# Nanobody substitutions against a BLUF blue-light sensor

The target is a sensor of blue light using FAD (BLUF) from Cognatishimia.

Target sequence: MFYRIIYMSTANGNPEQAELEALMQRARRNNERDGITGLVAYHDFTFIQVLEGPEDNVRACFDRIRDSKLHRNIILVYEAHTGARLFDRYAMAFVPSADRNRPVNTAFTNLRNLFDGDIGKRLETDVAAEGFLRAFYDTMRGL

Starting nanobody, numbered sequentially along the chain: QVQLQESGGGLVQAGGSLRLSCAASGNISLIELMGWYRQAPGKEREFVAAIDIDGTTNYADSVKGRFTISRDNAKNTVYLQMNSLKPEDTAVYYCASIDWGYWGQGTQVTVSS

The two are predicted to dock like this:
């Protein structure tokens, strides 16, 4: 039995790519320690993150996230108990924002590849989670 | 609560070196991902380098190969070794607890041509 949450938030700045990579490396290490898997995407001052794993560990992770000064207006948009992970091979999958070296089409392609592969098939088992992730993907695509 | 105090700034000629220090005190659980930022007059603050508790590092492209971030966890101190300094490195350098929003007061680095 796993606990899954999805939250959205507003970044308090426009983090540089290397800064995002530093944050992601730390998150992956912490998640591996705590048995947490998930995804984070950043686009246009907006974070969306999926966390899944042992309930106590996911709740503690989210408490630290809420206290972080990296973002504001944190909205928990989804929580559920589930029998299986969506991201069982990823301590934290990262979907980078478009930039000069990574145009918007590349960001689309990364999210599309997630939805068209094994993760997309698993999302069929959690319609509400799929809906929130699809909406974010559509927002990135409609830029 | 965390307090961060930078030291080691100063005036140096182009091509020279400086070593900045950042001493942290208080709640050590808030000093895991640490970094250096800088702000030149009339410009936005920019990321320079980060180091996590396990020693993993990240660098802005503009400083790769010239700057080295390191840490001494026993002393709760983070360092920035700056080599091959250029006039464009002139800025106030800030130490930060990246995800908790604690900042030092800053230390001035001035690189003369």
């Amino acid at each position: 039995m796993f606990y899954r949450i999805i939250y959205m938030s507003t970044a308090n700045g426009n983090p540089e790519q290397a800064e995002l990579e530093a944050l992601m490396q730390r998150a992956r290490r912490n998640n591996e320690r705590d048995g947490i898997t998930g995804l984070v995407a950043y686009h246009d001052f907006t974070f969306i993150q999926v966390l899944e794993g042992p309930e106590d560990n996911v709740r503690a992770c989210f408490d630290r996230i809420r206290d972080s000064k990296l973002h504001r207006n944190i909205i928990l948009v989804y929580e559920a108990h589930t029998g299986a992970r969506l991201f069982d091979r990823y301590a934290m999958a990262f979907v980078p924002s478009a930039d000069r070296n990574r145009p918007v089409n590349t960001a689309f392609t990364n999210l599309r590849n997630l939805f068209d592969g094994d993760i997309g098939k698993r999302l069929e088992t959690d319609v509400a989670a799929e809906g929130f992730l699809r909406a974010f993907y559509d927002t990135m695509r409609g830029l | 609560q965390v307090q961060l105090q930078e030291s080691g700034g100063g005036l140096v000629q182009a091509g020279g070196s400086l070593r900045l220090s950042c001493a942290a005190s208080g709640n050590i659980s808030l000093i895991e991902l640490m970094g250096w930022y800088r702000q030149a007059p009339g410009k936005e603050r920019e990321f320079v380098a980060a180091i996590d508790i396990d020693g993993t590092t990240n660098y802005a492209d503009s400083v790769k190969g010239r700057f080295t971030i390191s840490r001494d966890n026993a002393k709760n101190t983070v360092y920035l070794q700056m080599n091959s300094l250029k006039p464009e490195d002139t800025a106030v350098y800030y130490c930060a607890s990246i995800d908790w929003g604690y900042w030092g007061q800053g230390t001035q680095v001035t690189v003369s041509s």

All structures and binding effects here are predictions from modelled interfaces, not measurements.

## D54N

What happens when Asp54 in the nanobody's CDR2 becomes neutral asparagine?

Result: Predicted affinity falls. Asp54 forms a salt bridge with target Arg29, which an amide cannot do. The mutant has no reliable placement, so the lost charge is only a likely cause.

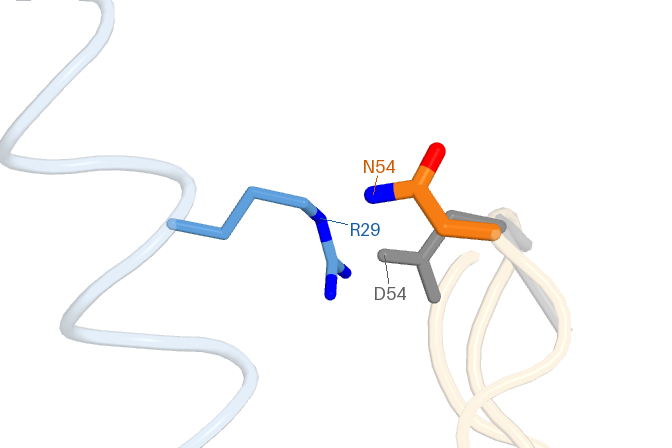
D54N overlaid on the parent's pose near Arg29, with the old side chain gray, the new one orange and target residues blue. In every panel, a dashed line is a polar contact in that particular model; the description keeps to bonds found in a majority of the models.

## T56L, N58R and D99E

How do two CDR2 substitutions fare alongside a longer acid in CDR3?

Result: The mutant ranks worse. In the parent sequence, Thr56 grazes the target, Asn58 hydrogen-bonds to target Gln25, and Asp99 pairs with target Arg26. The new contacts are uncertain, and no substitution can be singled out.

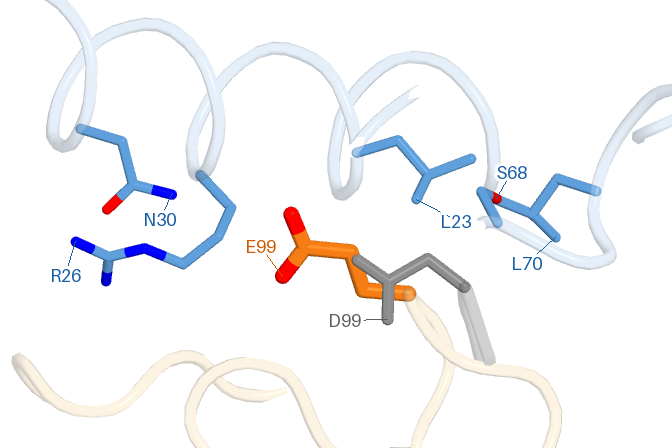
D99E with target Leu23, Arg26, Asn30, Ser68 and Leu70.

## D54Y

Can tyrosine stand in for the nanobody's Asp54?

Result: By the model, this mutant is less likely to bind. Its position is unresolved, but a neutral ring cannot reproduce the salt bridge to target Arg29.

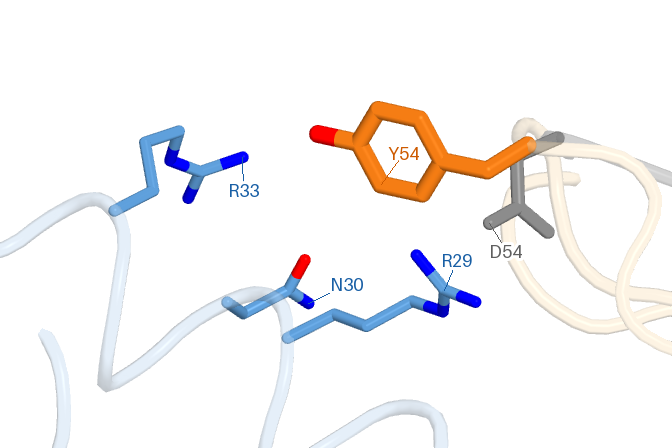
D54Y with target Arg29, Asn30 and Arg33.

## I98V

What does trimming a methyl group from CDR3's Ile98 do?

Result: The mutant ranks better and becomes the parent sequence. Ile98 only brushes target Glu19, Leu23 and Leu70, whereas Val98 settles against Leu23. Nanobody Glu32 also rests against target Arg26, and the backbone hydrogen bond to target Lys69 passes from Asp99 to Trp100. The loop may be seated better.

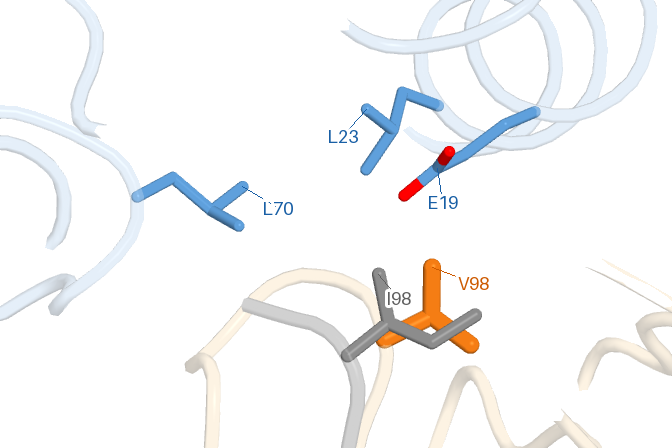
I98V with target Glu19, Leu23 and Leu70.

## T56S, N58Y and W100R

What follows from serine and tyrosine in CDR2, with arginine in CDR3?

Result: Predicted affinity rises, and all three carry forward. Ser56 and Tyr58 hydrogen-bond to target Arg29, and the tyrosine covers helical Glu21, Ala22 and Gln25, reaching more surface than Asn58. Arg100 gives up tryptophan's contacts around target Asp67 and Ser68 and sits near the like-charged target Arg64. CDR2 plausibly supplies the gain, though the substitutions are not separated.

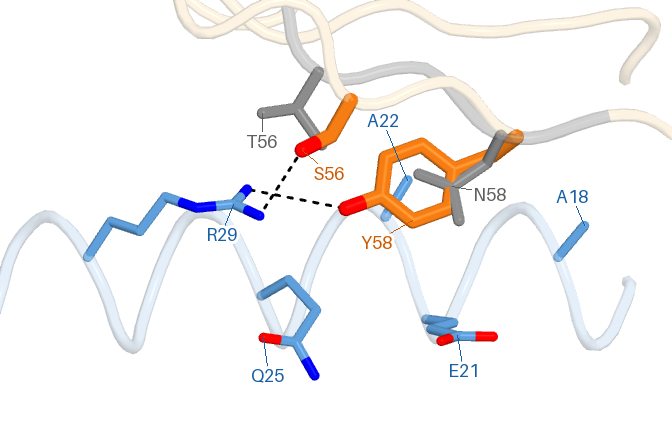
N58Y and T56S with target Ala18, Glu21, Ala22, Gln25 and Arg29.

## L33V, D54E and V98L

How does a conservative substitution in each CDR affect the prediction?

Result: The mutant ranks far worse, with no dependable binding mode. In the parent sequence, CDR1's Leu33 touches target Ala22, Leu23 and Arg26, Val98 also meets Leu23, and Asp54 pairs with Arg29. Side-chain length may matter at any of these sites.

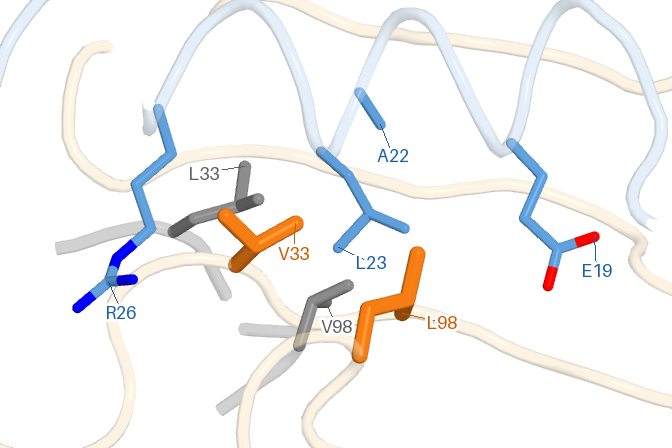
L33V and V98L with target Glu19, Ala22, Leu23 and Arg26.

## G101R

What if CDR3's Gly101 acquires a long, positive side chain?

Result: This mutant comes out ahead in the prediction and is the new parent sequence. Glycine makes no lasting contact, while Arg101 lies against target Asp67 and Ser68. Neighboring Arg100 leaves target Arg64, forms a salt bridge with Glu19 and touches Leu70. The benefit probably includes this rearrangement.

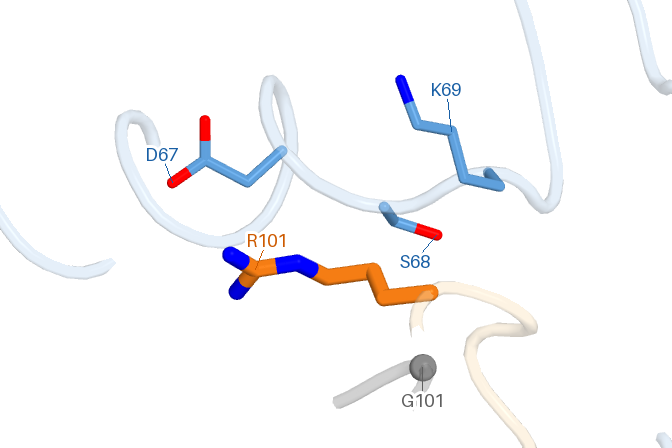
G101R with target Asp67, Ser68 and Lys69.

## Y58L

Can leucine take over from Tyr58 in CDR2?

Result: The mutant comes out behind in the prediction. Both residues touch target Glu21 and Ala22, so the contacts alone do not explain it. A flat ring may cover the helix better.

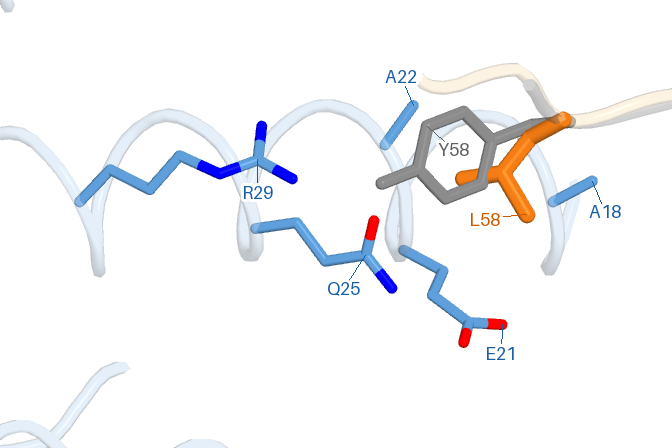
Y58L with target Ala18, Glu21, Ala22, Gln25 and Arg29.

## D54L

How does a hydrophobic leucine fare in place of nanobody Asp54?

Result: Predicted affinity falls sharply. Leu54 touches target Arg29 but cannot form a salt bridge, and nanobody Glu32 and Asp52 lose theirs to target Arg26. Asp54 may help hold a wider charged network in place.

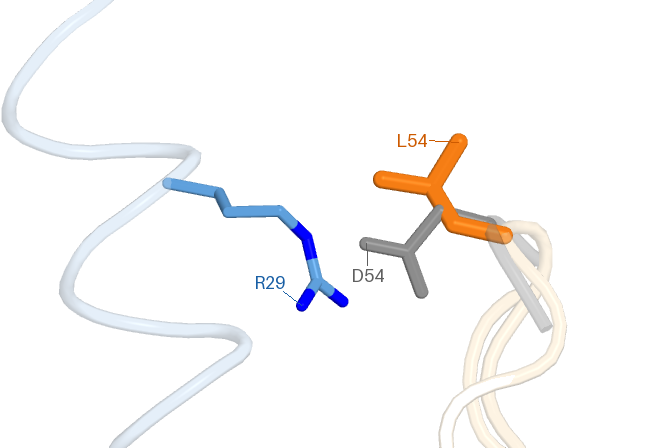
D54L with target Arg29.

## D99L

What does leucine do at CDR3's Asp99?

Result: The mutant is much less likely to bind, by the model, and cannot be placed reliably. Asp99 bonds to target Lys69 backbone to backbone, which leucine could also do, so that contact does not explain the loss. Aspartate may support the loop's shape.

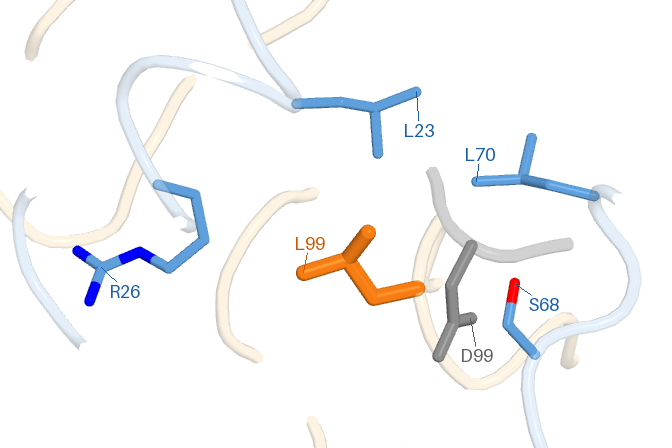
D99L overlaid on the parent's pose, with target Leu23, Arg26, Ser68 and Leu70.

## A50G, R100L and R101W

What happens with glycine in CDR2 and hydrophobic replacements for CDR3's Arg100 and Arg101?

Result: The ranking is far worse, and the pose is uncertain. Ala50 only skims target Ala22, but Arg100 pairs with target Glu19 and hydrogen-bonds to the Asn12 backbone, while Arg101 meets Asp67 and Ser68. Removing the arginines is a plausible, unisolated cause.

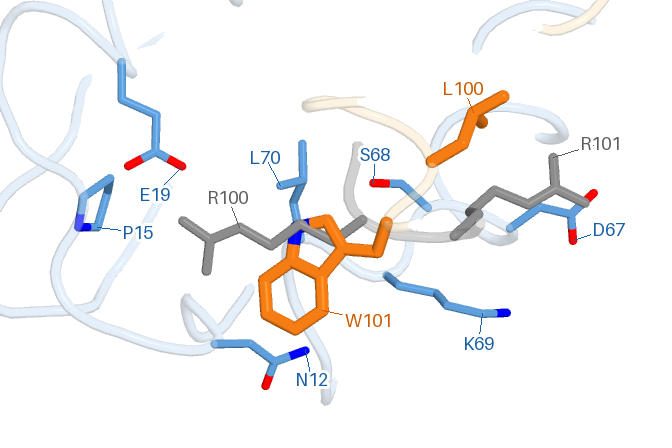
R101W and R100L with target Asn12, Pro15, Glu19, Asp67, Ser68, Lys69 and Leu70.

## Y58P

How does proline compare with the nanobody's Tyr58?

Result: The mutant ranks worse. Pro58 touches target Ala18 and Ala22 but misses Glu21. Nanobody Asp52 and Ser56 lose their bonds to target Arg29, and framework Phe47 leaves Ala18. Besides removing the aromatic ring, proline may distort CDR2.

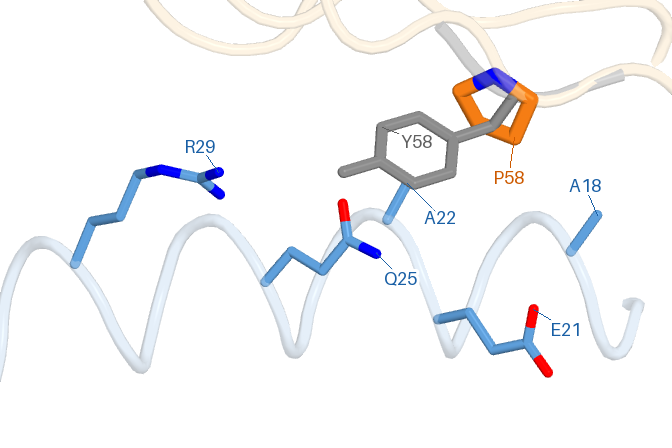
Y58P with target Ala18, Glu21, Ala22, Gln25 and Arg29.

## L33F

What is the effect of an aromatic ring at CDR1's Leu33?

Result: Predicted affinity drops steeply. Phe33 meets the same target residues, Ala22, Leu23 and Arg26, but nanobody Glu32 stops resting against Arg26 and Ser56 loses its hydrogen bond to Arg29. Crowding is possible, though these changes hardly account for so large a drop.

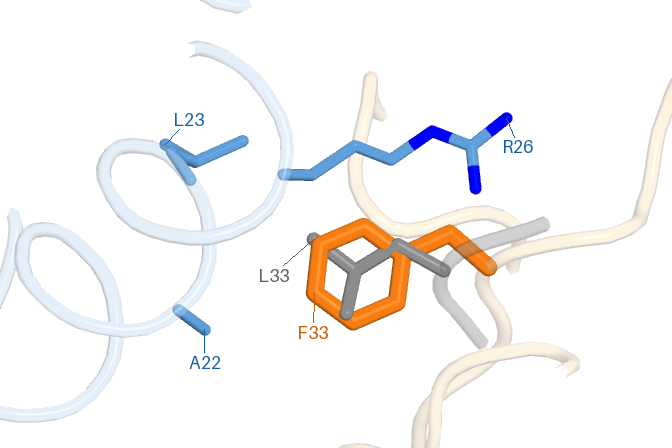
L33F with target Ala22, Leu23 and Arg26.

## D54M, Y58K and R100F

What comes of changing charges in both CDR2 and CDR3?

Result: The mutant falls far behind in the prediction, without a trustworthy pose. It removes the side chains that pair with target Arg29 and Glu19, plus the ring over Glu21 and Ala22. Each loss could contribute.

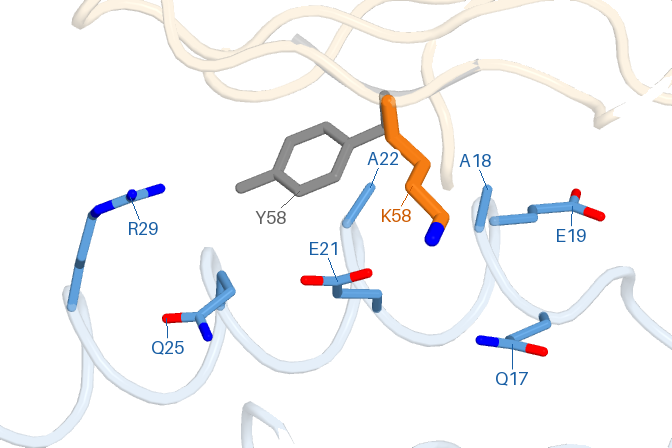
Y58K overlaid on the parent's pose, with target Gln17, Ala18, Glu19, Glu21, Ala22, Gln25 and Arg29.

## Y58F

Does the hydroxyl of nanobody Tyr58 matter?

Result: Predicted affinity is essentially unchanged, so the parent sequence stays. Phe58 still covers target Glu21 and Ala22 and also touches Gln25, while Ser56 switches its hydrogen bond from Arg29 to Gln25. The ring appears to be the useful part.

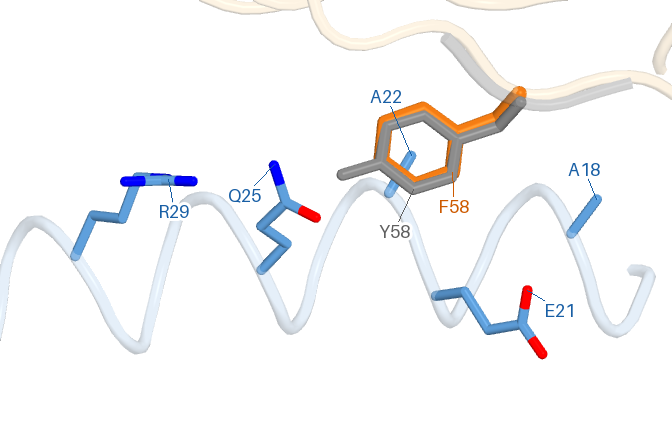
Y58F with target Ala18, Glu21, Ala22, Gln25 and Arg29.

## V98I

What happens when isoleucine returns to CDR3 position 98?

Result: The mutant ranks about level, and Val98 is kept. Both residues touch target Leu23. Nanobody Asp99 gains a backbone hydrogen bond with target Leu70, while Ser56 loses its bond to Arg29. Valine's earlier advantage seems to depend on the surrounding sequence.

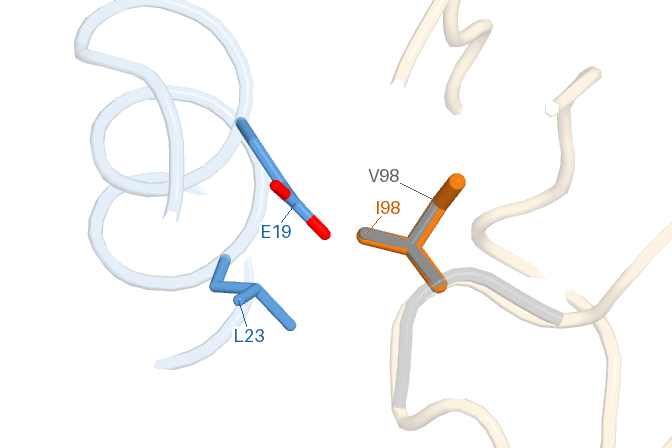
V98I with target Glu19 and Leu23.

## What this target wants from a binder

The best design carries T56S, N58Y, I98V, W100R and G101R. It ranks far better than the start, with a moderately confident predicted interface.

Final sequence: QVQLQESGGGLVQAGGSLRLSCAASGNISLIELMGWYRQAPGKEREFVAAIDIDGSTYYADSVKGRFTISRDNAKNTVYLQMNSLKPEDTAVYYCASVDRRYWGQGTQVTVSS

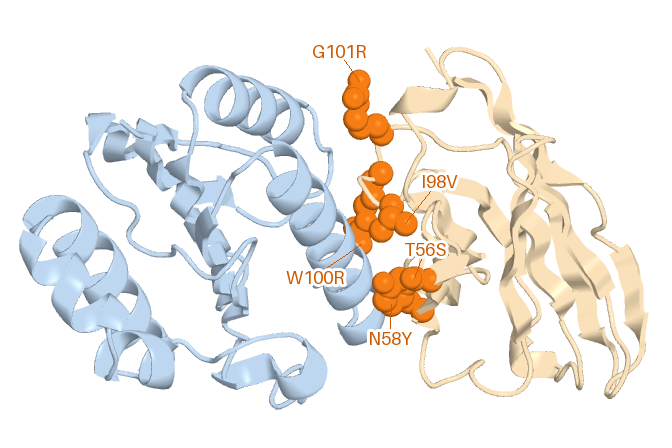
The final complex, with the target pale blue, the nanobody pale orange and the substituted side chains as orange spheres.

The predictions favor acids facing the target's helical Arg26 and Arg29, supplied by nanobody Glu32, Asp52 and Asp54. The evidence is clearest for Asp54, where every neutral replacement ranks worse. Ser56 adds a hydrogen bond that seems dispensable.

Along the same helix, they favor an aromatic ring at nanobody position 58 over target Glu21 and Ala22, and medium-sized aliphatic residues against target Leu23: leucine at 33 and valine or isoleucine at 98. Framework Tyr37 and Phe47 meet target Glu19, though neither is varied.

In CDR3, they favor Asp99 beside target Lys69, Arg100 reaching Glu19, and Arg101 against Asp67 and Ser68, although position 100 is never changed alone.

The predictions argue against neutralizing nanobody position 54, placing leucine or proline at 58, enlarging 33 to phenylalanine, or putting leucine at 99.